The surface that the binder covers is a patch of short helices and connecting loops on the methylated-DNA--[protein]-cysteine S-methyltransferase of Listeria, a DNA repair enzyme. The patch is rich in lysine and arginine, which lie among aromatic, small and polar residues. The binder is a 92-residue minibinder.

The target sequence is: MIYDLVEEVGLYVAKTSRGVCYIGNNFDDLAAFSKKKFGGEEFRRSAEFERESADLKAYFNGKKVAFDWSFDLATSDFTARVFQVLRTIPYGQTATYSEIAEKMGNKKAVRAVGRAIGSNPVLIAIPCHRVIGKSGKLTGYRDGLALKEKLLHIENA

The binder starts as: MSSLAEIAARFIEDALEVLEQAGRSSERARRAVRDIYEALARRGRVSEEEARRLVARHTRGLPEGAREIIWLQVAAGDFPDDPDADLFRFDR

In silico complex, binder last:
């Protein structure tokens, strides 16, 4: 697993030969993720992130970016399905946790859906920040509510 | 108003349906779900690490897909659409 820091936006990005596997704002969390998911093998900084860096910078400058990347997500079939549904939420729109569970075919899965959303390893590109409570309340976000609020603001600007 | 036992029964029913729809239901998986929620209801608040150990113990030998669904359903986190969700949240 290689990684880089996109300094202009303050985010670490990591990938394997299969694709992007992590985006977050904390190096220690990235290092722990590498150990937990990939055994810490070949964990090193690399500049081979030109596309990913350019896309993230464009996103933070208010541009609509599709993030047409390959991903390497080590998840269960259930969690993978949740992430597929998240990726259908259009830029600048939101969905509730219950709406995601309903798209999964079972509103009773909303708690498992919520937990799966919180486990998203690739922030922004898998748009878990677009999921909110029915009241409009922002609830959990892996790397902090301040980042979630910023991402939603960027998309509504 | 719901008692803690009634809330646990509802959470058990929800988790069993999630397993069934995912094609991960089995007699052992259903027993694990019931045992976990009954243990949580008796103990009250536990740490996330204690909850993870409890789930791991009761799901030993199940396929990983079933184990993960059970953990995700038990470990819910913030869920603003269910007023009872906080009763089974873990201490940080």
């Amino acid at each position: 697993m290689i990684y880089d820091l996109v300094e202009e936006v303050g985010l670490y990005v990591a990938k394997t030969s299969r694709g992007v596997c992590y985006i977050g704002n904390n190096f220690d969390d990235l290092a722990a993720f590498s150990k937990k998911k990939f055994g810490g093998e070949e964990f090193r900084r690399s500049a081979e992130f030109e596309r990913e860096s350019a896309d993230l910078k464009a996103y933070f400058n208010g541009k609509k970016v599709a993030f047409d990347w390959s991903f390497d997500l080590a998840t269960s079939d259930f969690t993978a399905r949740v992430f597929q549904v998240l990726r259908t939420i259009p830029y600048g729109q939101t969905a509730t946790y219950s709406e995601i569970a309903e798209k999964m075919g079972n509103k009773k899965a909303v708690r498992a859906v919520g937990r799966a959303i919180g486990s998203n390893p690739v922030l922004i590109a898998i748009p878990c920040h677009r999921v909110i409570g029915k009241s409009g309340k922002l609830t959990g976000y892996r790397d902090g509510l301040a980042l979630k609020e910023k991402l939603l603001h960027i998309e509504n600007a | 108003m719901s008692s803690l036992a009634e809330i646990a029964a509802r959470f058990i029913e929800d988790a069993l349906e999630v397993l069934e729809q995912a094609g991960r239901s089995s007699e052992r998986a259903r027993r694990a779900v019931r045992d976990i929620y009954e243990a949580l209801a008796r103990r009250g608040r536990v740490s996330e690490e204690e909850a993870r150990r409890l789930v791991a113990r009761h799901t030993r030998g199940l396929p990983e897909g079933a184990r993960e669904i059970i953990w995700l359903q038990v470990a819910a986190g913030d869920f603003p659409d269910d007023p009872d969700a906080d009763l089974f949240r873990f201490d940080r």

All structures and binding effects described here are inferred by computation, and none has been observed experimentally. Each design is compared with the baseline, the best binder up to that point, and the starting binder has no reliably modelled position on the target.

Following E17R, the complex is predicted to show impaired binding. The substitution reverses a charge in helix 1 of the binder. Neither version settles into a dependable pose, so there are no contacts to explain the result, although a positive charge in place of a negative one may be unwelcome near so basic a surface. Glu17 stays.

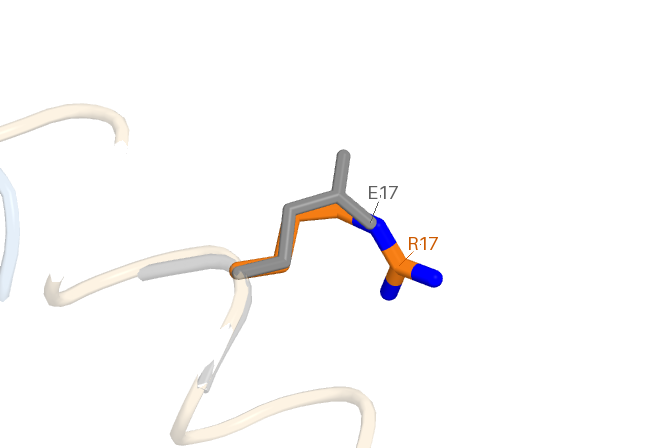
E17R is shown with the old binder laid onto the new pose and no target residue near enough to draw; in the close-ups, old side chains are gray, new ones orange and target residues blue. In every panel, a dashed line is a polar contact in that particular model; the description keeps to bonds found in a majority of the models.

If Q73F is applied to the binder, binding is expected to go up. With glutamine at this position in helix 4, the placement of the binder is uncertain. With phenylalanine a defined interface emerges, in which the residue rests against target Arg111 and Ala112 and its backbone forms a hydrogen bond to Arg111. A flat ring can cover both the long stem of an arginine and the methyl group of an alanine, which plausibly anchors the helix. This design becomes the baseline.

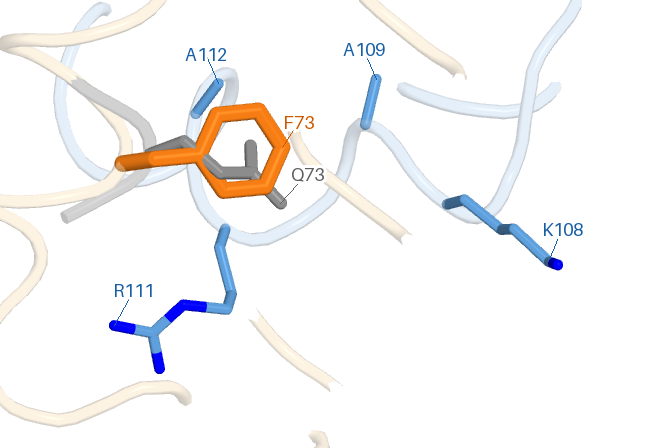
Q73F is shown with target Lys108, Ala109, Arg111 and Ala112.

With L72A in place, the binder is predicted to bind the target much less readily. Binder Leu72, also in helix 4, nestles among target Phe78, Ala112, Arg115 and Ala116, and with alanine the model can no longer place the binder with confidence. A methyl group is probably too short to fill this largely nonpolar hollow, and the leucine is kept.

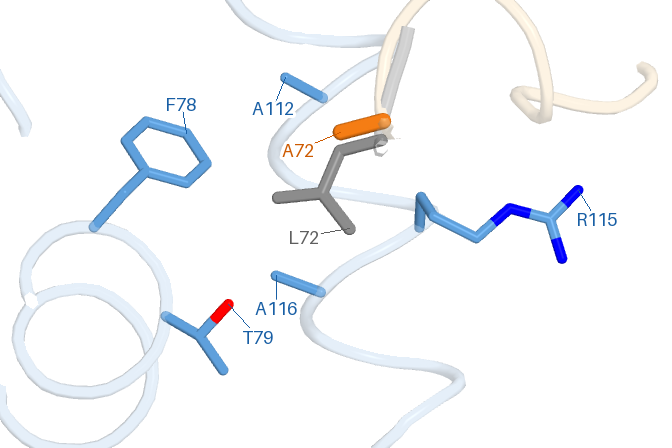
L72A is shown with target Phe78, Thr79, Ala112, Arg115 and Ala116.

Carrying V18Y, the binder is greatly impaired in modelled binding relative to the baseline. Val18 of binder helix 1 lies against target Ala109, whereas the tyrosine variant has no well-defined pose. Contact between such small side chains implies a close approach of the two helices, with little room for a phenol ring. Valine remains.

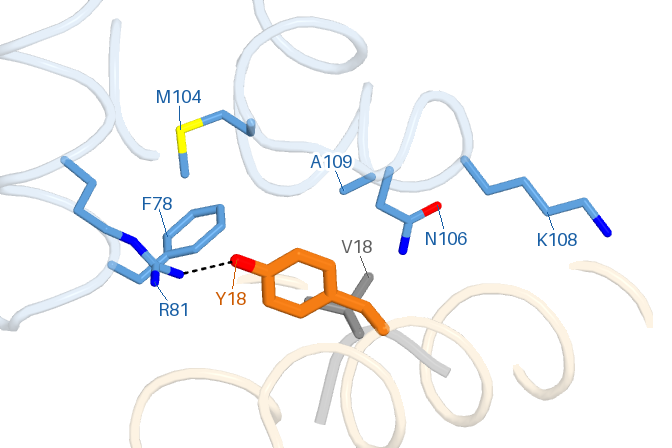
V18Y is shown with target Phe78, Asn106, Lys108, Ala109 and neighbouring residues.

Following F73L/F79D, computed binding is weaker. Binder Leu73 keeps the backbone hydrogen bond to target Arg111 and the contact with Ala112, but no longer packs against the arginine. In the binder loop after helix 4, Phe79 rests on target Val110, while the aspartate only grazes Val110 and Arg111. Both substitutions reduce packing, but the loss cannot be assigned to either alone, and neither is kept.

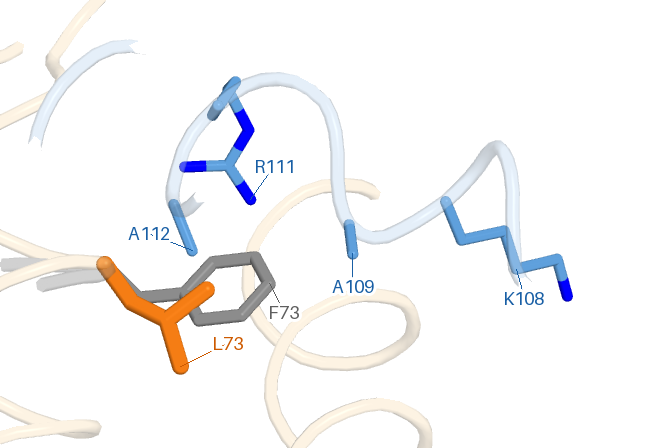
The F73L substitution is shown with target Lys108, Ala109, Arg111 and Ala112.

If V18M is applied, predicted binding falls sharply. The contact of binder Val18 with target Ala109 again gives way to an uncertain pose. Methionine is nonpolar and flexible, yet it fares poorly as tyrosine does, which suggests that the site needs a compact side chain and that hydrophobicity alone is not enough. The baseline stands.

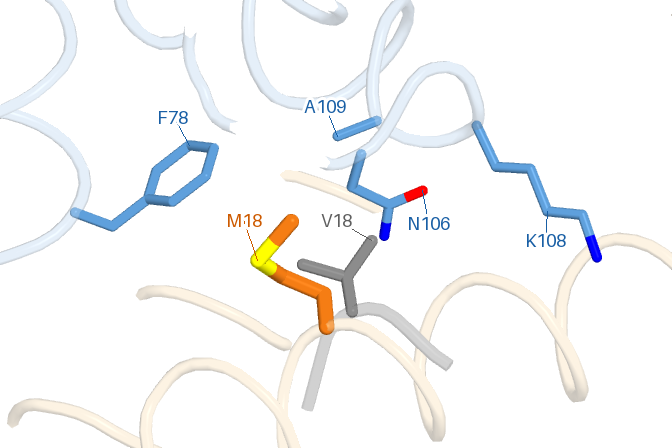
V18M is shown with target Phe78, Asn106, Lys108 and Ala109.

With D14W, the binder is expected to engage the target far less readily. Asp14, a turn from Val18 in binder helix 1, lies against target Lys108, and the tryptophan variant cannot be placed reliably. The substitution removes a negative charge beside a lysine and adds a bulky ring system, either of which could be responsible. Asp14 is retained.

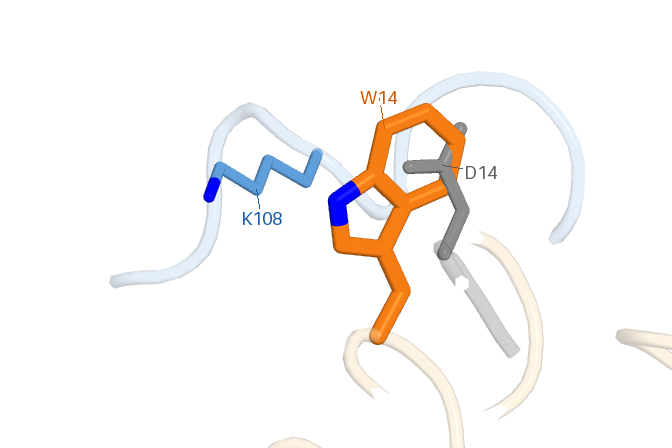
D14W is shown with target Lys108.

Carrying Q21F, the binder falls below the baseline in predicted binding. Gln21 of binder helix 1 forms hydrogen bonds to the backbone of target Gly105 and to Asn106, against which it also packs. Phenylalanine spreads over target Met104, Gly105 and Asn106 but cannot make those bonds. The wider contact apparently fails to compensate for the loss of a polar partner for this loop, and glutamine stays.

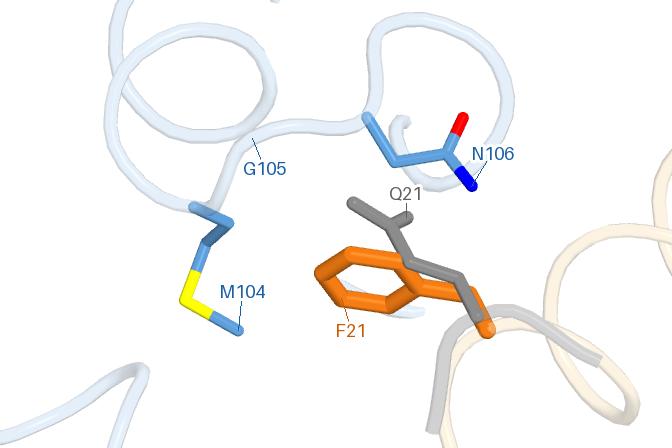
Q21F is shown with target Met104, Gly105 and Asn106.

Following Q21N/E68L, the complex shows severely impaired binding in the model. In the baseline, binder Gln21 bonds to target Gly105 and Asn106, while Glu68 of binder helix 4 bonds to target Ser76 and Thr79. The variant has no dependable pose. Asparagine keeps the amide but may not reach far enough, and leucine has no side-chain group to accept a hydrogen bond. Their separate effects are unknown, and both are discarded.

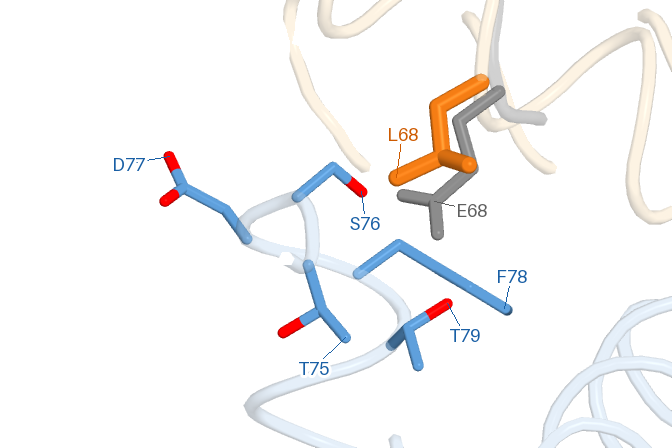
E68L is shown with the variant laid onto the earlier design's pose, beside target Thr75, Ser76, Asp77, Phe78 and Thr79.

If D81S is applied, binding is predicted to go down. Asp81, in a binder loop, touches target Lys134 and forms a hydrogen bond to its backbone, whereas serine makes no lasting contact. A carboxylate suits both a backbone NH and the vicinity of a lysine, and the shorter, neutral serine probably serves neither as well. The aspartate is kept.

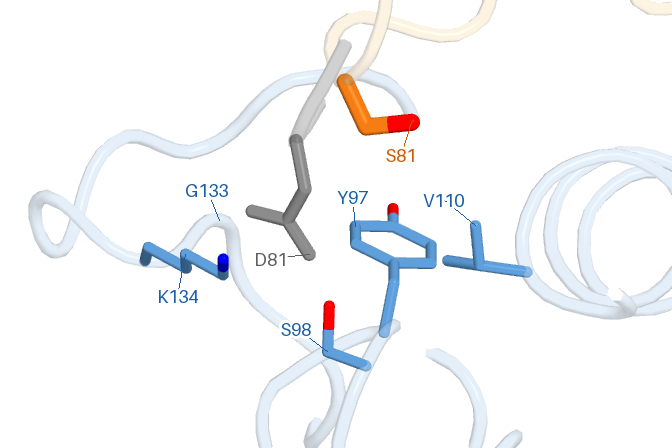
D81S is shown with target Tyr97, Ser98, Val110, Gly133 and Lys134.

With A76G, the binder is computed to bind the target more readily. Binder Ala76, in the loop just after helix 4, leans on target Arg111, while glycine only brushes Arg111 and Arg115. New contacts appear nearby, as the backbone of binder Val74 bonds to target Arg111 and binder Asp78 settles against target Thr139 and Gly140. Removing the methyl group may give the chain the room or flexibility to lie better along the surface. This design is the new baseline.

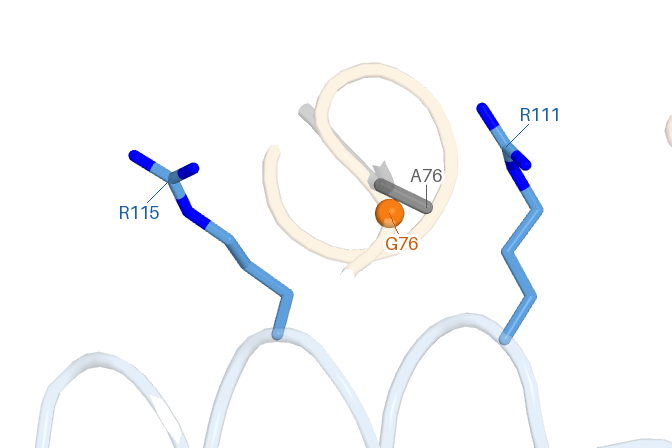
A76G is shown with target Arg111 and Arg115.

Carrying E68K, the binder is expected to be much weaker than the baseline. Binder Glu68 forms hydrogen bonds to target Ser76, including its backbone, and to Thr79, but with lysine the pose becomes uncertain. Hydroxyl and backbone NH groups can donate to a carboxylate, whereas a charged lysine cannot accept their bonds. A need for an acceptor would also fit the earlier design containing E68L. Glu68 remains.

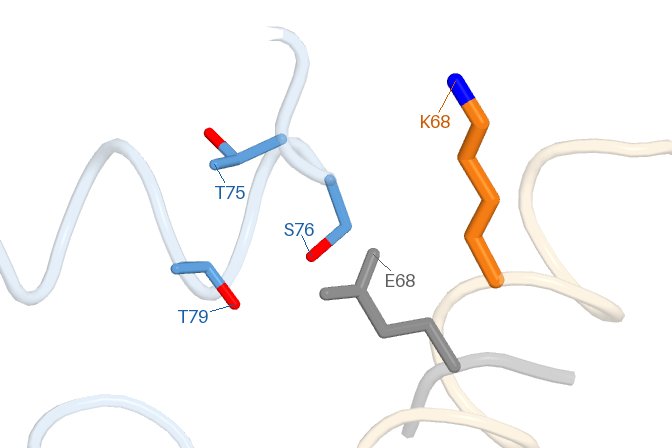
E68K is shown with target Thr75, Ser76 and Thr79.

Following F73I, predicted binding is heavily impaired. Binder Phe73 covers target Arg111 and Ala112, and the isoleucine variant has no reliable placement. Isoleucine is hydrophobic, but it branches close to the backbone and lacks a flat face, so the shape of the ring seems to matter. The substitution is dropped.

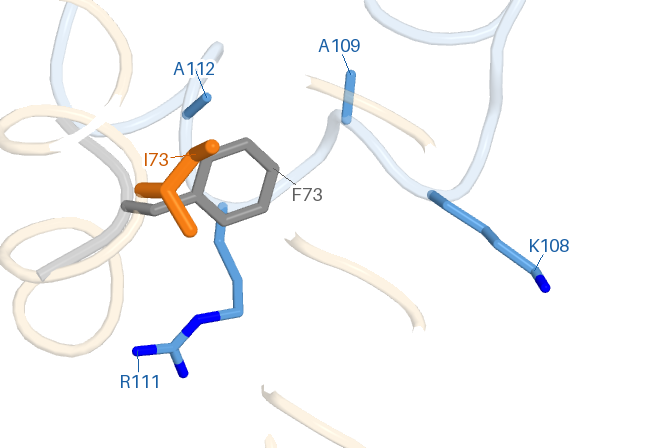
F73I is shown with target Lys108, Ala109, Arg111 and Ala112.

If F73Y is applied, modelled binding goes down. Binder Tyr73 preserves the contacts with target Arg111 and Ala112 and adds a hydrogen bond to the backbone of target Lys108, which also gains a salt bridge with binder Asp14. However, binder Val18 loses contact with target Phe78, and binder Asp78 leaves target Thr139 and Gly140. Accommodating the hydroxyl may shift the binder at the expense of packing elsewhere, so phenylalanine stays.

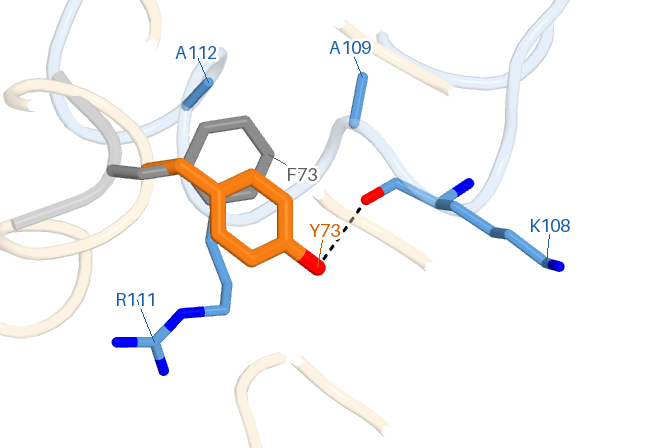
F73Y is shown with target Lys108, Ala109, Arg111 and Ala112.

With F79N, the binder is predicted to bind the target far more readily. In this baseline, binder Phe79 touches target Tyr97, Val110 and Arg111, while asparagine touches only Tyr97. The contacts therefore do not explain the gain, though a smaller side chain might let the loop sit more comfortably. The similarly sized aspartate was tested only together with F73L, so that design says little about this position. F79N is carried forward.

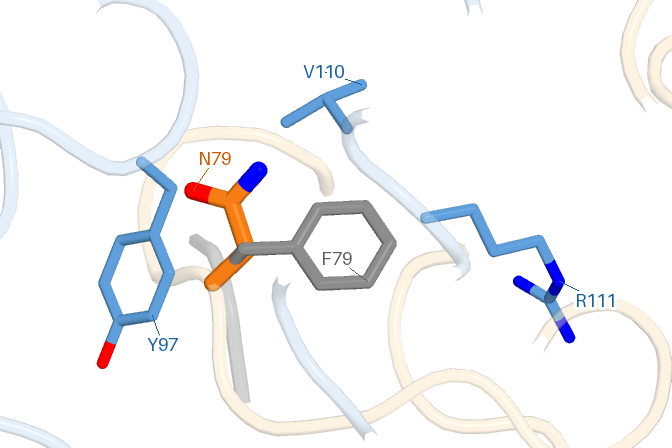
F79N is shown with target Tyr97, Val110 and Arg111.

Carrying L16R/V46I, the binder improves on the baseline in computed binding. Neither binder position 16, in helix 1, nor position 46, in a loop, holds a persistent contact with the target before or after. Elsewhere, Tyr37 of binder helix 2 gains a hydrogen bond to target Arg111, while binder Val74 loses its bond to that arginine and binder Glu68 loses its bond to the backbone of target Ser76. The effect is presumably indirect and cannot be credited to either substitution alone. Both are kept.

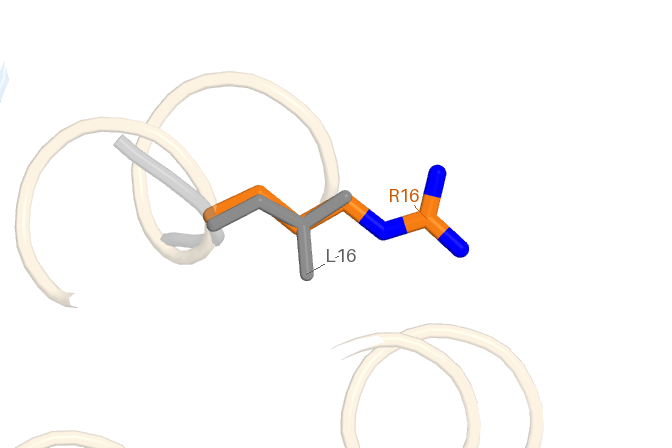
The L16R substitution is shown, with no target residue near enough to draw.

The best design overall thus carries L16R/V46I/Q73F/A76G/F79N. It has a confidently modelled interface and is predicted to bind far better than the starting binder.

Its sequence is: MSSLAEIAARFIEDAREVLEQAGRSSERARRAVRDIYEALARRGRISEEEARRLVARHTRGLPEGAREIIWLFVAGGDNPDDPDADLFRFDR

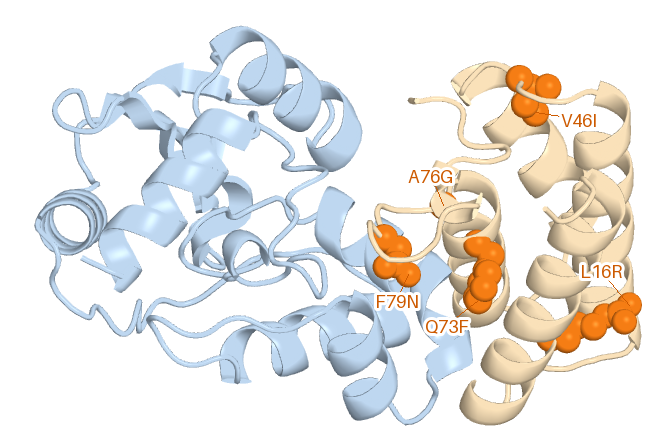
The whole final complex is shown with the target in pale blue, the binder in pale orange and the side chains that differ from the start as orange spheres.

For this target, the predictions favor a closely fitted nonpolar centre. Binder Leu72 fills the space among target Phe78, Ala112, Arg115 and Ala116, Phe73 lays a plain aromatic ring over target Arg111 and Ala112, and the compact Val18 meets target Phe78 and Ala109. Around this centre they favor matched polar groups on the binder: Gln21 for target Gly105 and Asn106, Glu68 for target Ser76 and Thr79, Asp81 for target Lys134, and the acidic Asp14 and Glu17 for target Lys108. In the binder loop after helix 4, glycine is preferred at 76, where the final model has the backbone bonding to target Arg115, and asparagine is preferred to phenylalanine at 79.

The predictions disfavor shrinking binder position 72, enlarging 14 or 18, replacing the ring at 73 or adding a hydroxyl to it, and exchanging the hydrogen-bonding side chains at 21, 68 and 81 for ones that cannot make the same bonds. More contact is not necessarily better here, since the gains in predicted binding at 76 and 79 both come with smaller side chains.